The target is the putative phage head-tail adaptor from Selenomonas artemidis.

Target sequence: MRYRVTIRRRIQKPDGMGGFSSKWEDVGQLWADVRSPRIREQLAAGTPATELTGEIVTRRGGVEIRRGDQVVEGRHRYEVIDVKPYDLETQCALVREVES

Starting minibinder sequence: NLFSNPAYIRRVLALFDFNEFMDYLPAQGEGDFSFREALDFMREVRRNPAIEFLRLLAAGDKEGALRLGRRLFRRFLRRYRAAAAQ

Predicted complex (target, then binder):
Amino acid sequence: MRYRVTIRRRIQKPDGMGGFSSKWEDVGQLWADVRSPRIREQLAAGTPATELTGEIVTRRGGVEIRRGDQVVEGRHRYEVIDVKPYDLETQCALVREVES
Amino acid sequence: NLFSNPAYIRRVLALFDFNEFMDYLPAQGEGDFSFREALDFMREVRRNPAIEFLRLLAAGDKEGALRLGRRLFRRFLRRYRAAAAQ
Repeated sequence: MRYRVTIRRRIQKPDGMGGFSSKWEDVGQLWADVRSPRIREQLAAGTPATELTGEIVTRRGGVEIRRGDQVVEGRHRYEVIDVKPYDLETQCALVREVES
Repeated sequence: NLFSNPAYIRRVLALFDFNEFMDYLPAQGEGDFSFREALDFMREVRRNPAIEFLRLLAAGDKEGALRLGRRLFRRFLRRYRAAAAQ
């Protein structure tokens, strides 16, 4: 199995009044492997599920995934809780599903 | 010979975009593969790069590199899947 995912990131910008506002922006697309049977089942069936956690693996050298990013596949959104190297060529994002 | 230098080979191989290649394969009608199969192919390419593949990348011939990569990937998959069936 393979999944094409969009990485979204909250970008903070000055609001012109001494504060900040933020918007979600697409920072890139990657091919990914999903290493959670429950998340894999959700993606295949297209059904919503709550509070799923799992791992999403991508090859390094493209978009760098960061904690707080969202990984989006179709209607499903996953928040990146943590990112660590899986090996020299890959990064592993620990994710949990967020409400749509 | 620059292709005898491992550091140079790594720089040349870095010119080959994995996500672009994974977009290219289904666009050519070759979508029957997993992420793991593609990743293991890239490990094989790094371990044992074909000289012509390096030449195409070093020359900036992206389309040539994608076409050759597709041929190499098909041959790799046959061996890879045959080994897994045993």

Every structure and every change in binding described here is a computed prediction rather than a measurement.

The first binder substitution, p.Met42Trp, is predicted to destabilize the complex relative to the starting design, which serves as the parent until a variant improves on it. Met42 sits in helix 3 of the binder and rests against the target's Arg59. With tryptophan there, the binder cannot be placed reliably, so there are no new contacts to inspect. The rigid double ring may be too bulky for a spot that flexible methionine can adapt to.

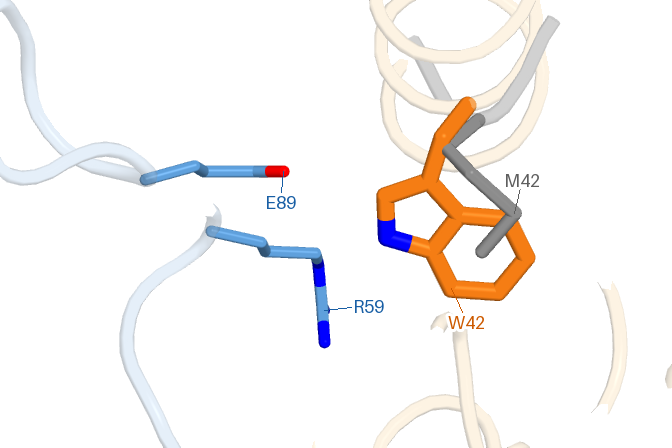
Close-up of p.Met42Trp, with the old side chain in gray, the new one in orange, and target residues Arg59 and Glu89 in blue. Only one of the repeated predictions is pictured each time, with dashes for its possible hydrogen bonds; the description keeps to bonds found in a majority of the models.

In helix 2, p.Asn19Ser is predicted to destabilize the complex greatly. The parent's Asn19 lies against target Leu30 and Trp31 and forms a hydrogen bond to the Trp31 backbone. The variant has no dependable bound structure. Serine is also polar, but it is shorter and probably cannot reach that backbone, whose position is fixed within a strand.

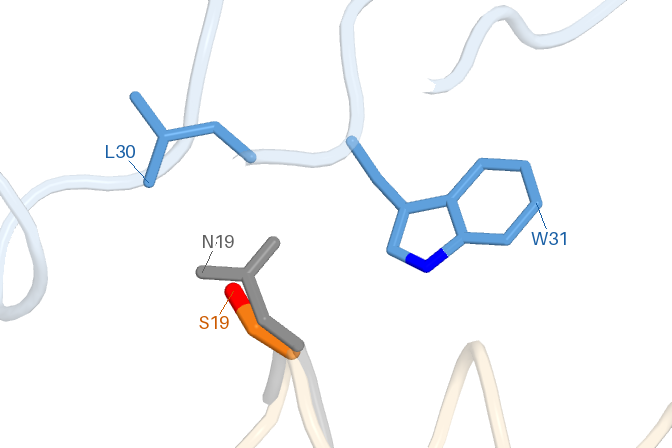
The p.Asn19Ser variant laid onto the parent's pose, with target Leu30 and Trp31.

A large destabilization is predicted for p.Met22Glu, one turn further along the helix. Met22 nestles against Arg2 and Trp31 of the target. Glutamate might seem a natural partner for the arginine, yet no convincing binding arrangement emerges. A likely reason is that methionine offers the tryptophan ring a nonpolar surface, whereas a carboxylate would have to shed water to occupy the same space.

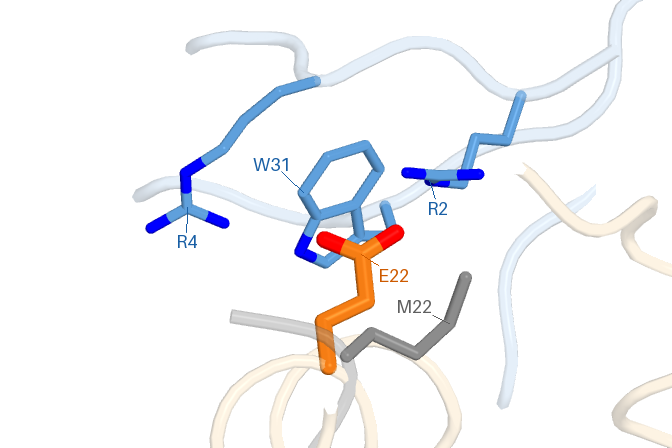
The p.Met22Glu variant overlaid on the parent's pose, with target Arg2, Arg4 and Trp31.

The helix 3 substitution p.Phe35Val is predicted to destabilize the complex severely. Phe35 fits among target Arg2, Trp31, Ala32, Asp33, Val57 and Thr58, while its backbone forms a hydrogen bond with that of target Met1. The variant's placement is uncertain. Valine is hydrophobic too, but presumably too small to span the patch that the ring covers.

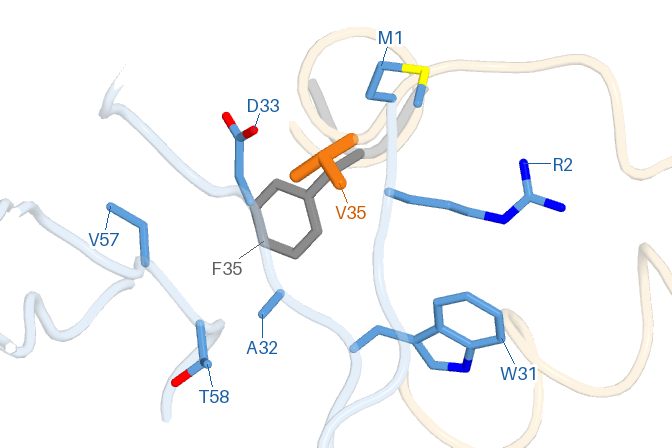
The p.Phe35Val variant in the parent's pose, with target residues including Arg2, Trp31, Val57 and Thr58.

With p.Phe18Gln, the complex is predicted to be much less stable. Phe18, in binder helix 2, leans on target Arg59, and the glutamine variant yields no trustworthy pose. An aromatic face can pair favorably with both the hydrocarbon stem and the flat, charged tip of arginine. A flexible polar amide is probably a poor substitute for that surface.

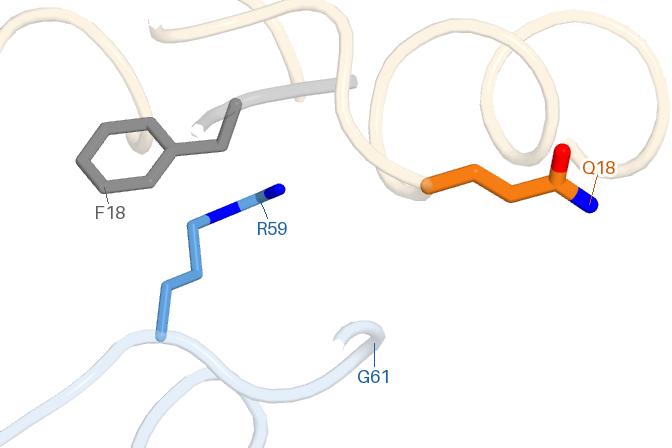
The p.Phe18Gln variant superimposed on the parent's pose, with target Arg59 and Gly61.

In the loop between helices 2 and 3, p.Phe33Gln is predicted to destabilize the complex strongly. Phe33 holds target Arg2 through both packing and a backbone hydrogen bond. Where the variant would sit is unresolved. Since glutamine retains the same backbone groups, the loss plausibly comes from removing the ring, which may both cover the arginine and shape the loop.

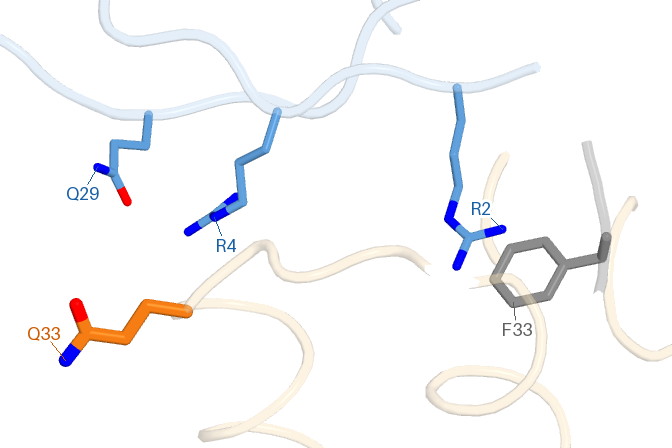
The p.Phe33Gln variant laid onto the parent's pose, with target Arg2, Arg4 and Gln29.

The prediction for p.Phe35Leu is a large destabilization. Leucine reaches further than valine, yet this variant also lacks a well-defined position on the target. The surface around target Trp31 and Val57 may need the length and flatness of phenylalanine as well as its hydrophobicity.

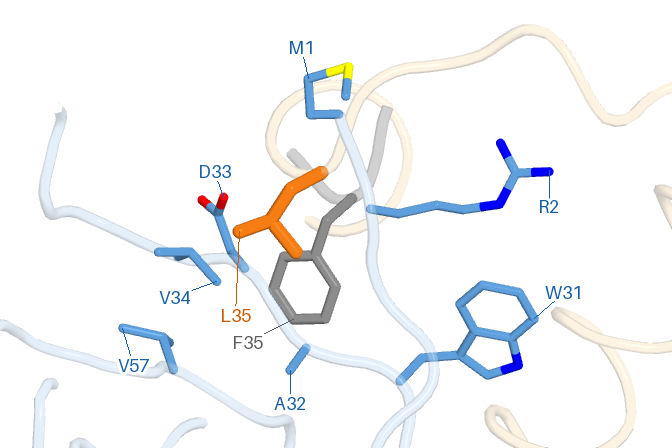
The p.Phe35Leu variant in the parent's pose, with target residues including Trp31, Ala32, Asp33 and Val57.

Next, p.Asn19Trp is predicted to destabilize the complex sharply. Tryptophan replaces the compact amide that bonds to the backbone of target Trp31, and no reliable model of the new contacts results. Crowding near target Leu30 may add to the cost. Together with the serine variant, this suggests that the position needs a polar group of a particular size and reach.

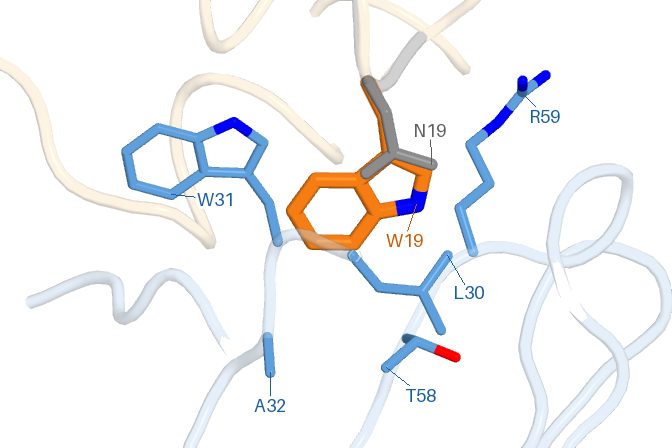
The p.Asn19Trp variant overlaid on the parent's pose, with target Leu30, Trp31, Ala32, Thr58 and Arg59.

For p.Phe35Ile, the complex is predicted to be heavily destabilized. The parent's broad contact with the target strands gives way to an uncertain binding mode. Isoleucine has no flat ring, and its branch close to the backbone restricts its orientation in a helix, so it probably cannot cover the same surface.

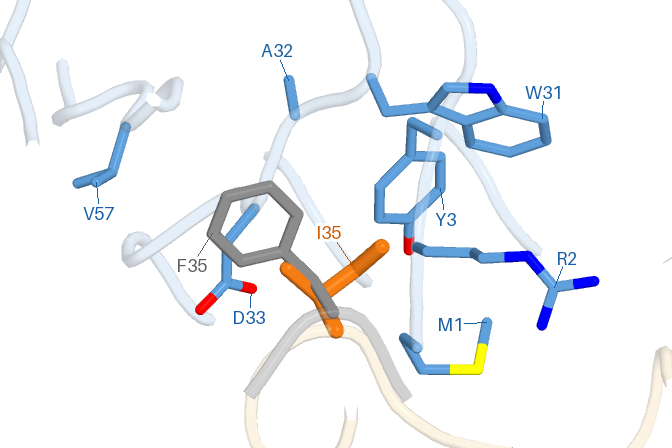
The p.Phe35Ile variant in the parent's pose, with target residues including Arg2, Tyr3, Trp31 and Val57.

At the same position, p.Phe35Ala is predicted to destabilize the complex by a wide margin, and the binder again cannot be positioned with confidence. Alanine suits a helix and could in principle keep the backbone bond to target Met1. The missing side-chain packing is therefore the likelier cause. The starting design is still the parent.

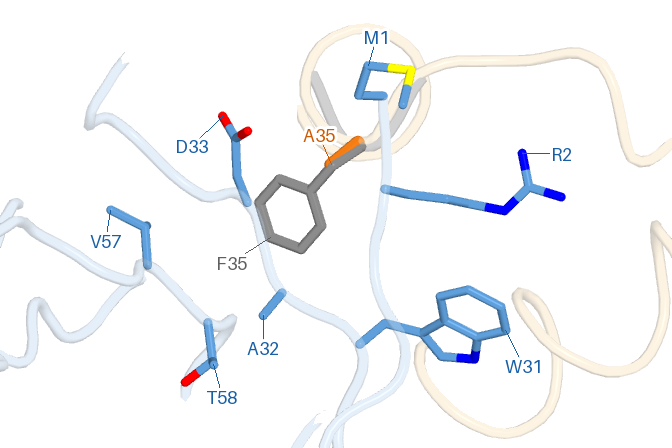
The p.Phe35Ala variant in the parent's pose, with target residues including Met1, Arg2, Trp31 and Val57.

The helix 2 substitution p.Pro26Glu is predicted to stabilize the complex. Proline only grazes target Arg2, whereas glutamate forms a salt bridge with it and also lies against target Trp31. Replacing proline restores a backbone NH as well, which may help the helix. Glutamate fares very differently at position 22, beside the same target residues, suggesting that the exact placement of a charge matters. This variant becomes the parent.

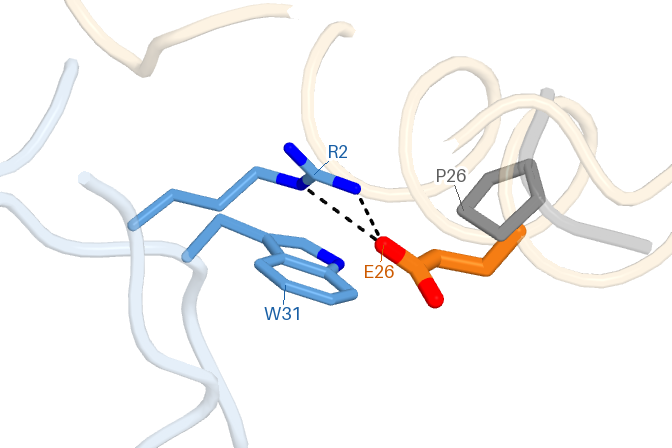
Close-up of p.Pro26Glu with target Arg2 and Trp31.

On the parent carrying Glu26, p.Phe35Leu is predicted to destabilize the complex greatly. This time the new contacts can be examined. Leucine stays against target Trp31, Ala32 and Asp33 but loses the contacts phenylalanine makes with Arg2, Val57 and Thr58. That supports the inference that smaller aliphatic side chains cover only part of this patch. Phe35 is retained.

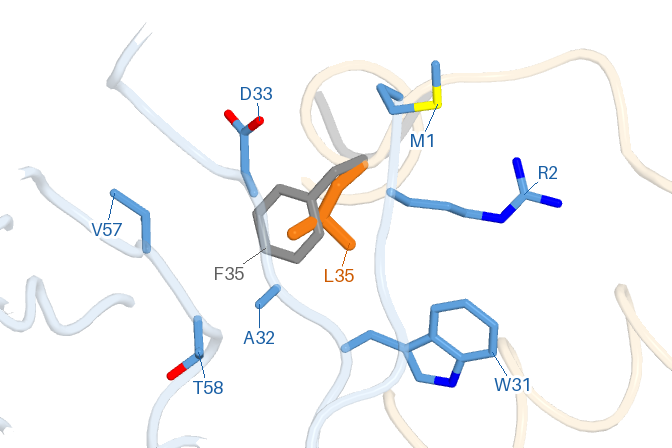
Close-up of p.Phe35Leu with target Met1, Arg2, Trp31, Ala32, Asp33, Val57 and Thr58.

With p.Met42Phe, the prediction is a more stable complex. In the current parent, Met42 makes only glancing contact with target Arg59, while phenylalanine settles against it. The ring probably gives the arginine a broader face to rest on. Tryptophan's earlier result hints at a size limit, although it comes from a different parent. Phe42 is carried forward alongside Glu26.

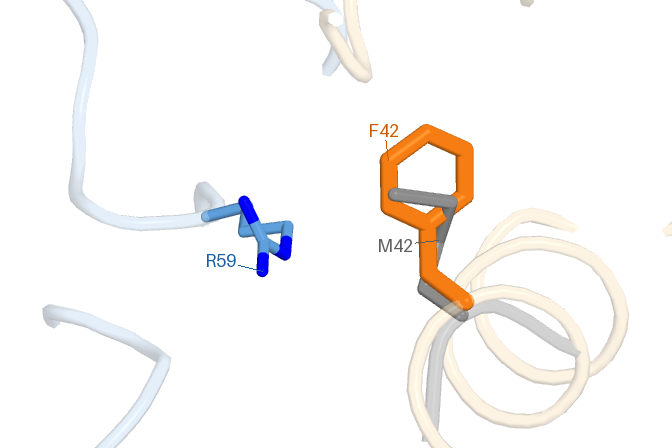
Close-up of p.Met42Phe with target Arg59.

Applied to this parent, p.Asn19Ser is predicted to destabilize the complex severely. Asn19 still touches target Leu30 and Trp31 and bonds to the Trp31 backbone, and serine again leaves the binder without a credible placement. The gains at positions 26 and 42 apparently cannot make up for this interaction, so Asn19 stays.

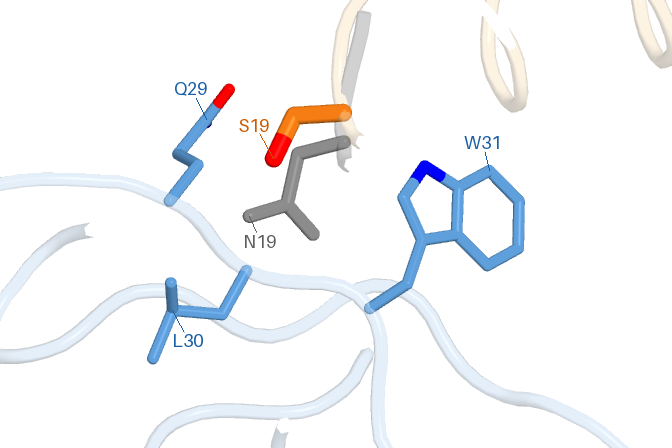
The p.Asn19Ser variant laid onto the parent's pose, with target Gln29, Leu30 and Trp31.

In helix 3, p.Leu39Asp is predicted to stabilize the complex. Leu39 contacts target Arg59 and Thr90. Aspartate gives up Thr90 but remains against Arg59 and adds a salt bridge to it. There are costs nearby: the binder's Arg43 loses its salt bridge with target Glu89 and now sits close to the positive charge of target Arg59. The new ion pair seems to outweigh both, and the variant becomes the parent.

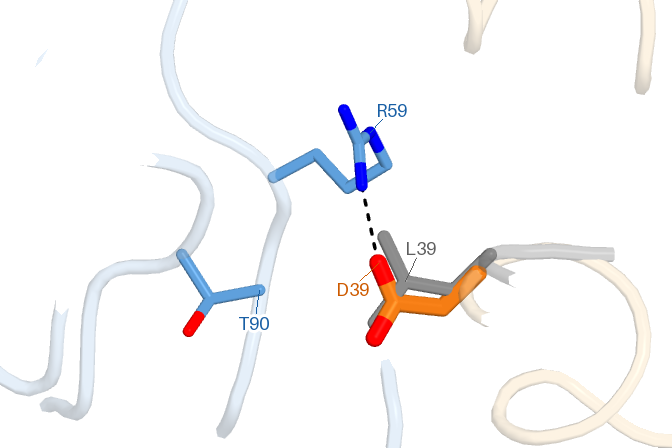
Close-up of p.Leu39Asp with target Arg59 and Thr90.

The helix 1 substitution p.Ala7Ser is predicted to leave the stability of the complex essentially unchanged. Neither alanine nor serine makes persistent contact with the target, so the added hydroxyl has no evident partner there. The parent keeps Ala7.

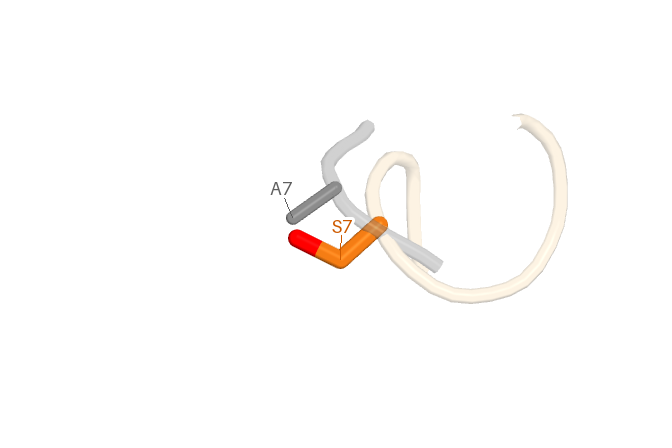
Close-up of p.Ala7Ser, with no target residue near enough to be drawn.

The best design overall is p.Pro26Glu + p.Leu39Asp + p.Met42Phe. It is predicted to form a far more stable complex than the starting design, and its interface is modelled with confidence.

Final sequence: NLFSNPAYIRRVLALFDFNEFMDYLEAQGEGDFSFREADDFFREVRRNPAIEFLRLLAAGDKEGALRLGRRLFRRFLRRYRAAAAQ

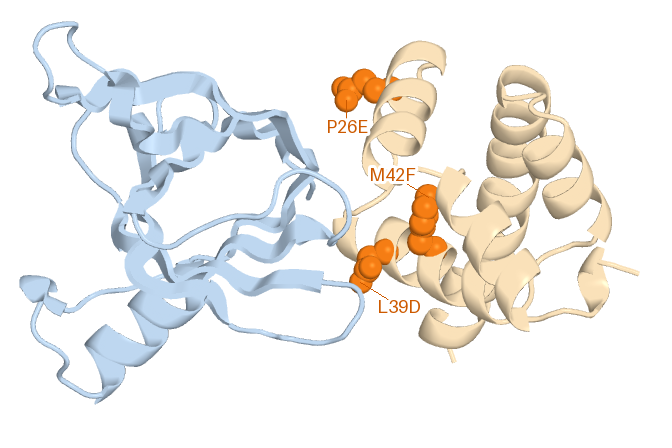
The whole final complex, with the target in pale blue, the binder in pale orange, and the substituted side chains Glu26, Asp39 and Phe42 as orange spheres.

The predictions favor a binder that covers the strand surface around target Trp31 and engages target Arg2 and Arg59. On the strands, they call for phenylalanine at binder position 35 to span the patch, asparagine at 19 to reach the Trp31 backbone, and nonpolar methionine at 22. The binder's Asp23 adds a salt bridge to target Arg4 and a hydrogen bond to Trp31, though no variant tests its importance.

Around target Arg2 and Arg59, the favored pattern is aromatic packing with an acidic side chain nearby. Arg2 meets the binder's Phe33 ring and the loop backbone at Glu30, Gly31 and Phe33. Glutamate is preferred to proline at binder position 26, although the final model retains only its packing against target Trp31, so the salt bridge may not be the source of its benefit. Arg59 is best served by phenylalanines at binder positions 18 and 42 and aspartate at 39. Beside them, the untested binder residues Arg43 and Arg46 pair with target Asp87 and Glu89, respectively.

The predictions disfavor smaller aliphatic side chains at binder position 35, serine or tryptophan at 19, glutamine in place of the rings at 18 and 33, glutamate at 22, and tryptophan at 42.